Minibinder design against a Paenibacillus polyketide cyclase

This site on a Paenibacillus polyketide cyclase posed a mixed chemical problem: charged, proline-rich loops lay beside nonpolar side chains and exposed backbone groups, all to be matched by a helical binder of 71 residues. All structures and outcomes here are computational predictions, and none comes from an assay.

Target sequence: MTTIQNSIWIQADRNTVFDRTNDIAGWTDLFTEYKETRVLEQGESYIRFELTTFPEPNRPSRSWTSERWLDRPNFRITARRLAPLLPFKHMNLEWLYEEQGEGTYMTWIQEFEVDPVSGLTAEQVEAHLNRTTKEQMEAVKLNIEKLRIRS

Starting binder: MSERFREVLEELERRAKSPEELDAYNAQLEFYADNEPAIEAVARFLEALGDREIDREEFFRLLREFNRRNQ

Predicted structure:
């Protein structure tokens, strides 16, 4: 079992950051990697959805489902990847949002285990996830901060 | 090498028996895009198949063995 953690400061209020990062339909604009999202089920504090990534010259397109629980009073998200799980036996996520100065300190925690059938090491997957997570957090920051300028 | 990687991805897409099987292959290859020796090993494996379908267990074993040798 491996846990990684990544954080970024966003110059926007915590409610805005929470709302934008949990608007699944908007992820195609908020992130750079998602071609399509599809909400399968949505309640007041729960979303189940499907994600599809762009095909890239060095990265195959993939699709999977996930679910998340929104704890808005505590500005906390818990989530998990559903099917297909490969290369993981499990992938669990937690997102935390803290006010910091005039912005928001957003933290993404990923806890996973690599399926031994894959032959990938935890180090390979950890390095990949840290790199891609940092890239997407930077994209999220930039896109949220751009919209802060609009009327 | 990105051309060789793309050729391997296209060949896997052509040979996979189902979307689930293609996803299983793509789940592995995502981590090897910049690993020329691994991509070449997969390419040689696919060439050796000729007209045969991919054996999923054999594919995973290939990559597990590659990683073991290169530790």

Each design was compared with the reference, the best design up to that point, beginning with the starting binder. Edits always refer to binder positions.

1. R6Q/R44E outperformed the starting binder in silico and became the reference. In helix 1, Arg6 had only grazed target Pro57, whereas Gln6 packed against it and hydrogen-bonded to the backbone of target Glu56 and Pro57. Position 44, in helix 3, made no lasting contact either way. Both edits removed positive charge, which may suit an arginine-bearing site, but their contributions were not separated.

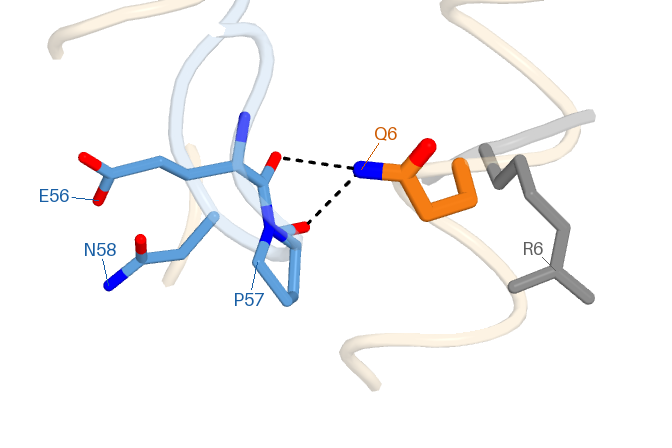
R6Q beside target Glu56, Pro57 and Asn58, with the old side chain gray, the new one orange and target residues blue. The close-ups each come from a single predicted structure, whose polar contacts are dashed; only those that persist from model to model count as bonds in the text.

2. With A27V, predicted affinity decreased sharply. Ala27 in helix 2 had rested on target Leu86, and valine also reached target Arg62 and Pro87. However, binder Gln28 lost its packing on target Ser118, and Gln6 lost part of its hold. The branched side chain may have nudged the helix out of position.

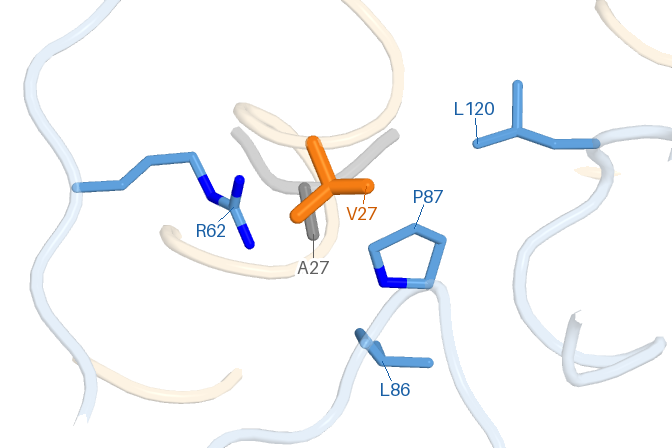
A27V with target Arg62, Leu86, Pro87 and Leu120.

3. A24Y/Q71H underperformed by a wide margin in silico. Ala24 in helix 2 had just brushed target Leu86, as the terminal Gln71 had target Thr121. The variant could not be placed reliably. Crowding by tyrosine was plausible, but neither edit could be singled out.

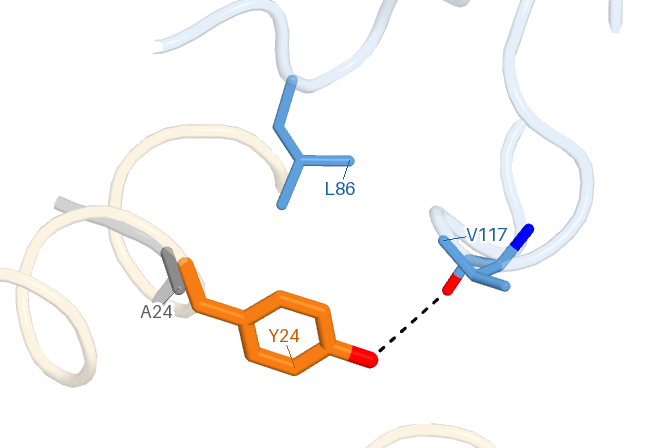
A24Y near target Leu86 and Val117.

4. E30D caused a large decrease in predicted affinity. Glu30 in helix 2 had formed a salt bridge with target Arg62, hydrogen-bonded to target His128, and packed against that histidine and target Pro60. No dependable binding mode emerged with aspartate, which keeps the charge but, one methylene shorter, perhaps could not reach both partners.

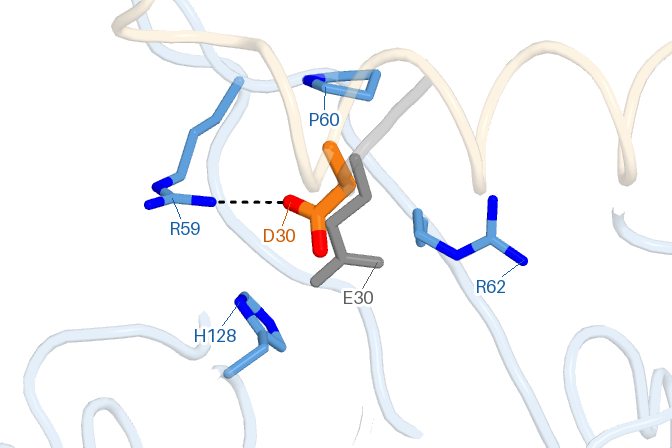
E30D among target Arg59, Pro60, Arg62 and His128.

5. Predicted affinity also fell steeply with E30L, and the binder's placement was uncertain. Leucine can make neither the salt bridge to target Arg62 nor the hydrogen bond to target His128, so nonpolar packing alone appeared insufficient here.

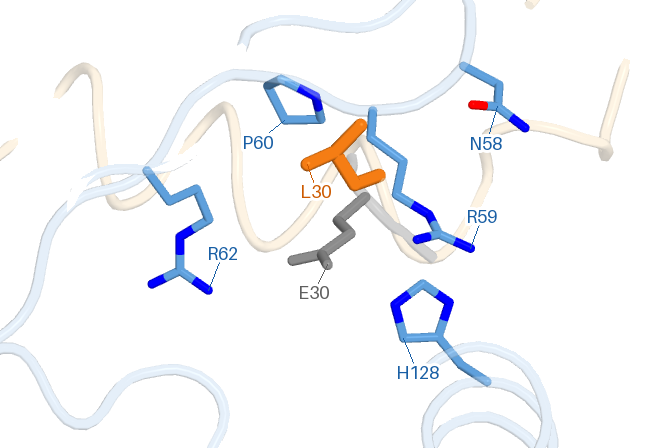
E30L overlaid on the reference pose, with target Arg59, Pro60, Arg62 and His128.

6. A24K strongly underperformed the reference in silico. Replacing the alanine at the edge of target Leu86 left no trustworthy model of the complex. Together with the tyrosine variant, this suggested little room at position 24, although lysine's charge may also have mattered.

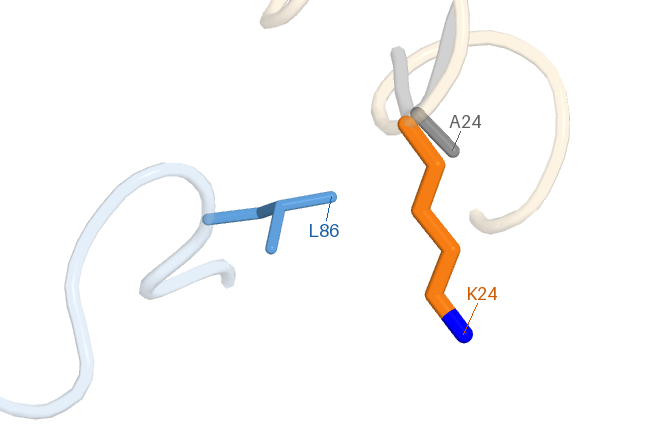
A24K next to target Leu86.

7. F5L decreased predicted affinity. Leucine in helix 1 still packed on target Asn58, as phenylalanine had, but neighbouring Gln6 lost its contacts with target Glu56 and Pro57. Binder Asn67 gained a hydrogen bond to target Gln124. The broader aromatic ring may have seated helix 1 better against the loop.

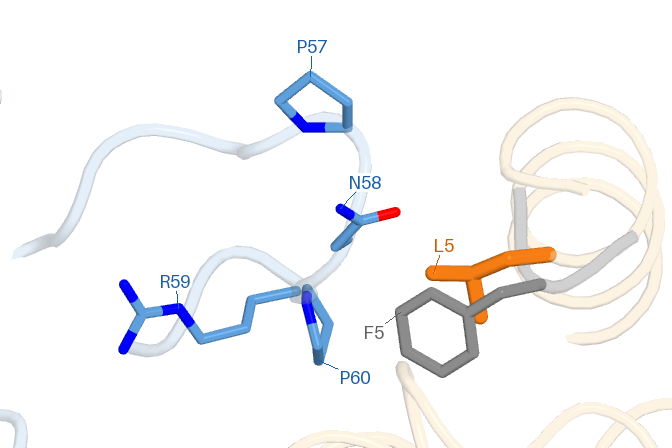
F5L along target Pro57, Asn58, Arg59 and Pro60.

8. For F31L/F60I, the decrease in predicted affinity was large. Phe31 in helix 2 had nestled among target Pro87, Leu120, Val125 and His128, while Phe60 in helix 4 had covered target Leu86 and Val117. The variant had no convincing bound arrangement. Smaller side chains probably left nonpolar surface uncovered, though the share of each edit was unknown.

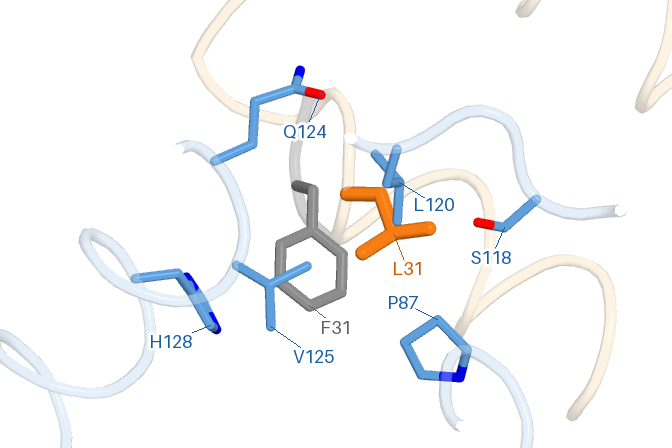
F31L overlaid on the reference pose, with target Pro87, Leu120, Val125 and His128.

9. E30Q/A33P fell far short of the reference in silico. Gln30 hydrogen-bonded to target Arg62 and, through backbone, to target Arg59, but lacked glutamate's salt bridge and its contacts with target His128. In the loop after helix 2, Ala33 had packed on target Asn58, while proline scarcely met Arg59. Lost charge, a stiffer loop or both could have been responsible.

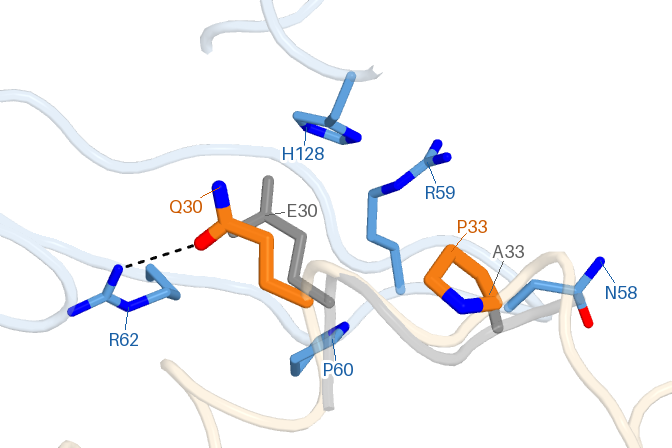
E30Q/A33P with target Asn58, Arg59, Arg62 and His128.

10. F60S/R64F, both in helix 4, greatly decreased predicted affinity. Ser60 traded packing on target Leu86 and Val117 for a hydrogen bond to the Val117 backbone. Phe64 still touched target Gly119 but lost arginine's packing and backbone hydrogen bond at Val117. The salt bridge from binder Glu30 to target Arg62 also disappeared. New polar contacts apparently did not compensate, and neither edit was tested alone.

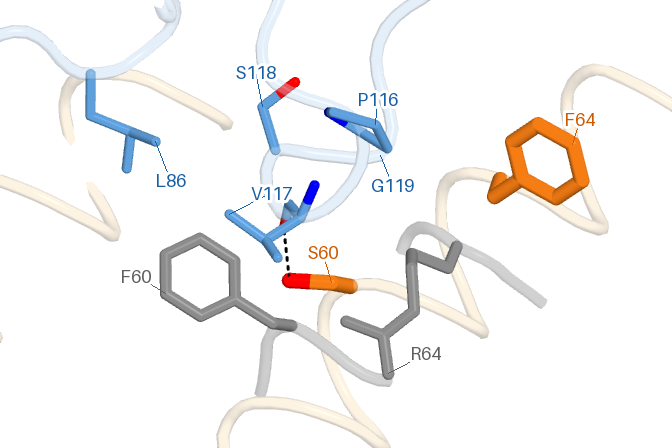
F60S/R64F facing target Leu86, Val117 and Gly119.

11. Q6A left predicted affinity essentially unchanged and was not kept. Alanine gave up all of glutamine's contacts with target Glu56 and Pro57. Those hydrogen bonds therefore seemed dispensable, and the gain in design 1 may have come from removing Arg6 or from R44E.

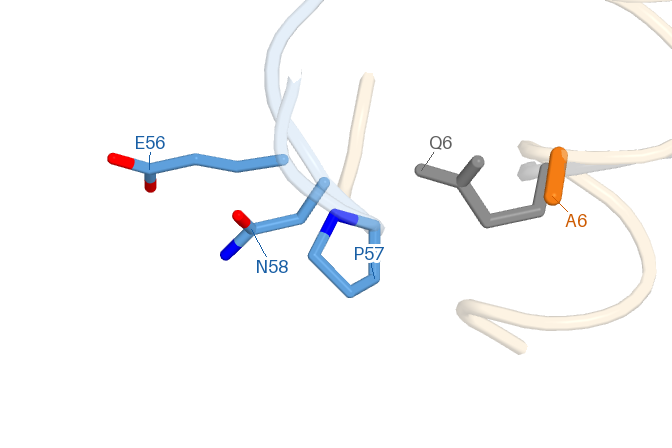
Q6A beside target Glu56, Pro57 and Asn58.

12. F31W underperformed heavily in silico, and its position on the target was unresolved. Phenylalanine had fitted between target Pro87, Leu120, Val125 and His128, and the larger indole was probably too bulky. With the earlier leucine variant, this hinted at a pocket selective for size and shape.

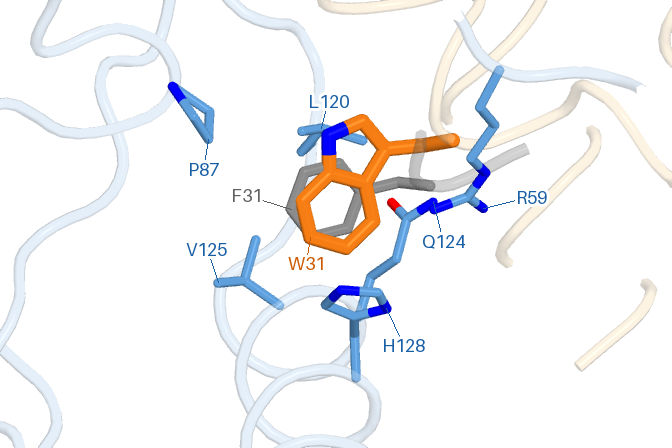
F31W among target Pro87, Leu120, Val125 and His128.

13. Predicted affinity increased with Q28V, which became the reference. Gln28 in helix 2 had packed on target Ser118 and hydrogen-bonded to its backbone. Valine kept the packing and added target Leu86 and Leu120. A compact nonpolar group evidently suited these leucines, even though binder Glu30 lost its salt bridge to target Arg62 and Phe60 its contact with target Val117.

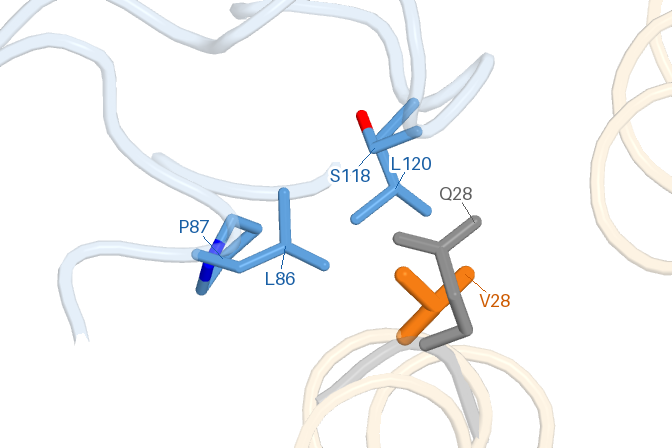
Q28V with target Leu86, Ser118 and Leu120.

14. N26Y performed on a par with the reference in silico and was set aside. Like asparagine, tyrosine in helix 2 lay against target Pro60, and it also reached target Arg62. There seemed to be room for a ring, but little benefit.

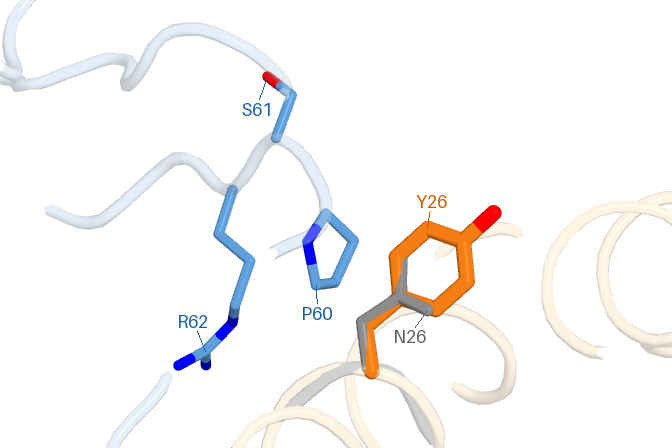
N26Y alongside target Pro60, Ser61 and Arg62.

15. A33G outperformed the reference in silico and replaced it. Glycine gave up most of alanine's contact with target Asn58, but adjacent Asp34 now hydrogen-bonded to that residue. Binder Glu30 regained its salt bridge to target Arg62 and Phe5 reached target Arg59, while Val28 left target Leu86. Glycine's backbone freedom may have let the loop settle more favorably.

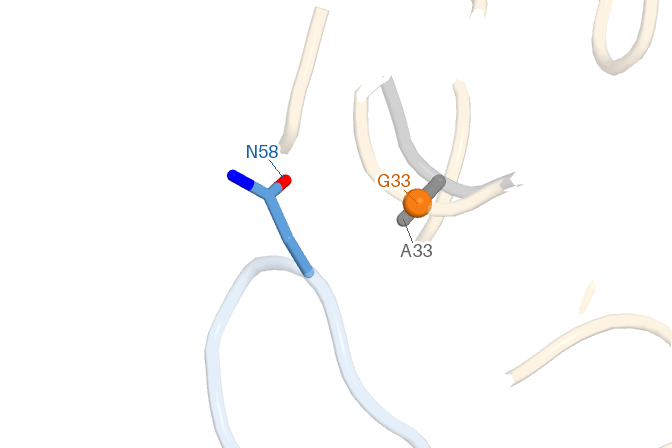
A33G next to target Asn58.

16. L9M made no appreciable difference to predicted affinity and was not retained. Methionine in helix 1 packed on target Pro60 just as leucine had, so either nonpolar side chain appeared adequate. Binder Gln6 lost its hydrogen bonds, again at no evident cost.

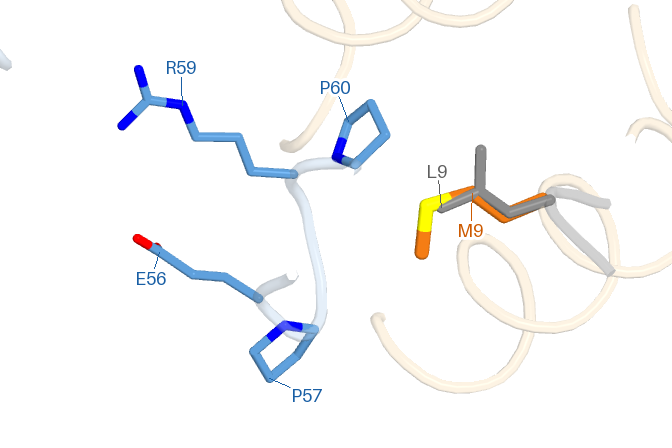
L9M with target Pro57, Arg59 and Pro60.

17. With F60Y, predicted affinity held steady, and the reference stayed. Tyrosine kept phenylalanine's contact with target Val117 but not Leu86, while binder Tyr32 gained a hydrogen bond to target Gln124. Preserving the aromatic ring may explain the tolerance.

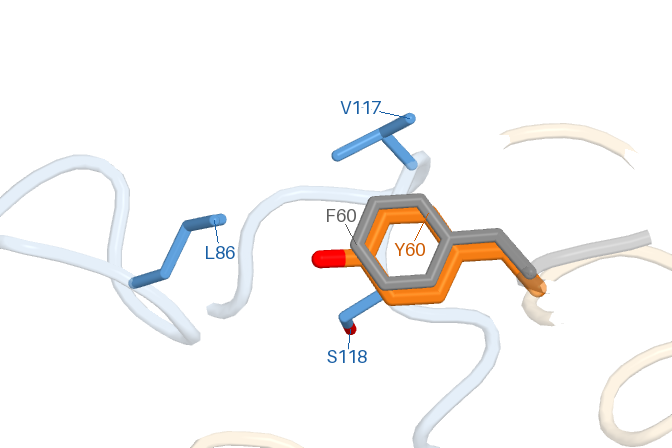
F60Y near target Leu86, Val117 and Ser118.

18. E30R brought a steep decrease in predicted affinity. In this reference, Glu30 had formed salt bridges with both target Arg59 and Arg62. Arginine put positive charge beside them and lost the hydrogen bond to target His128, so repulsion probably compounded the missing interactions.

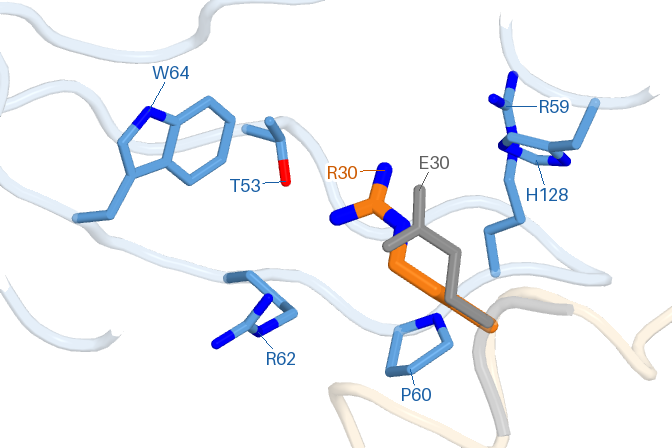
E30R among target Arg59, Pro60, Arg62 and His128.

The best design overall was design 15, carrying R6Q/Q28V/A33G/R44E. It far outperformed the starting binder in silico, and its interface was modelled with confidence.

Final binder: MSERFQEVLEELERRAKSPEELDAYNAVLEFYGDNEPAIEAVAEFLEALGDREIDREEFFRLLREFNRRNQ

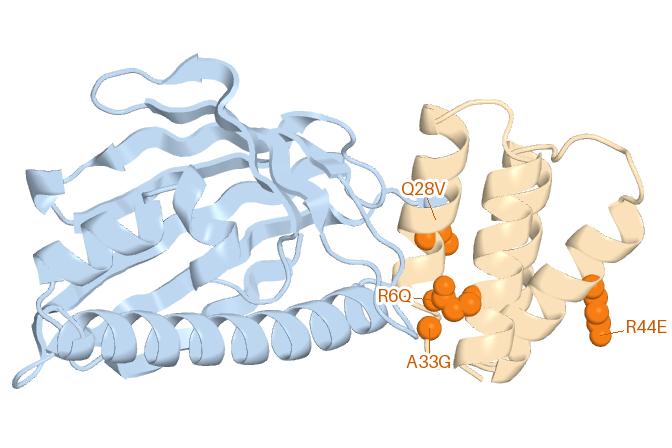
The final complex, with the target pale blue, the binder pale orange and side chains that differ from the start as orange spheres.

The predictions favored a binder anchored by helix 2. Position 30 needed glutamate's charge and reach toward target Arg59, Arg62 and His128, and position 31 suited phenylalanine in the pocket of target Pro87, Leu120, Val125 and His128. Alanine was preferred at 24 and 27, valine at 28 against target Ser118 and Leu120, and glycine in the loop at 33. Binder Asp23 also paired with target Arg62 but was never varied.

On the flanks, the models favored phenylalanine at 5 against the target's Asn58 loop and an aromatic ring at 60 over target Val117, with binder Arg64 hydrogen-bonding to the Val117 backbone, although the evidence for helix 4 came largely from paired edits. Positions 6, 9 and 26 accepted alternatives. The predictions argued against added bulk at 24, 27 or 31, against shrinking the interface phenylalanines, and against shortening, neutralizing or reversing the charged side chain at 30.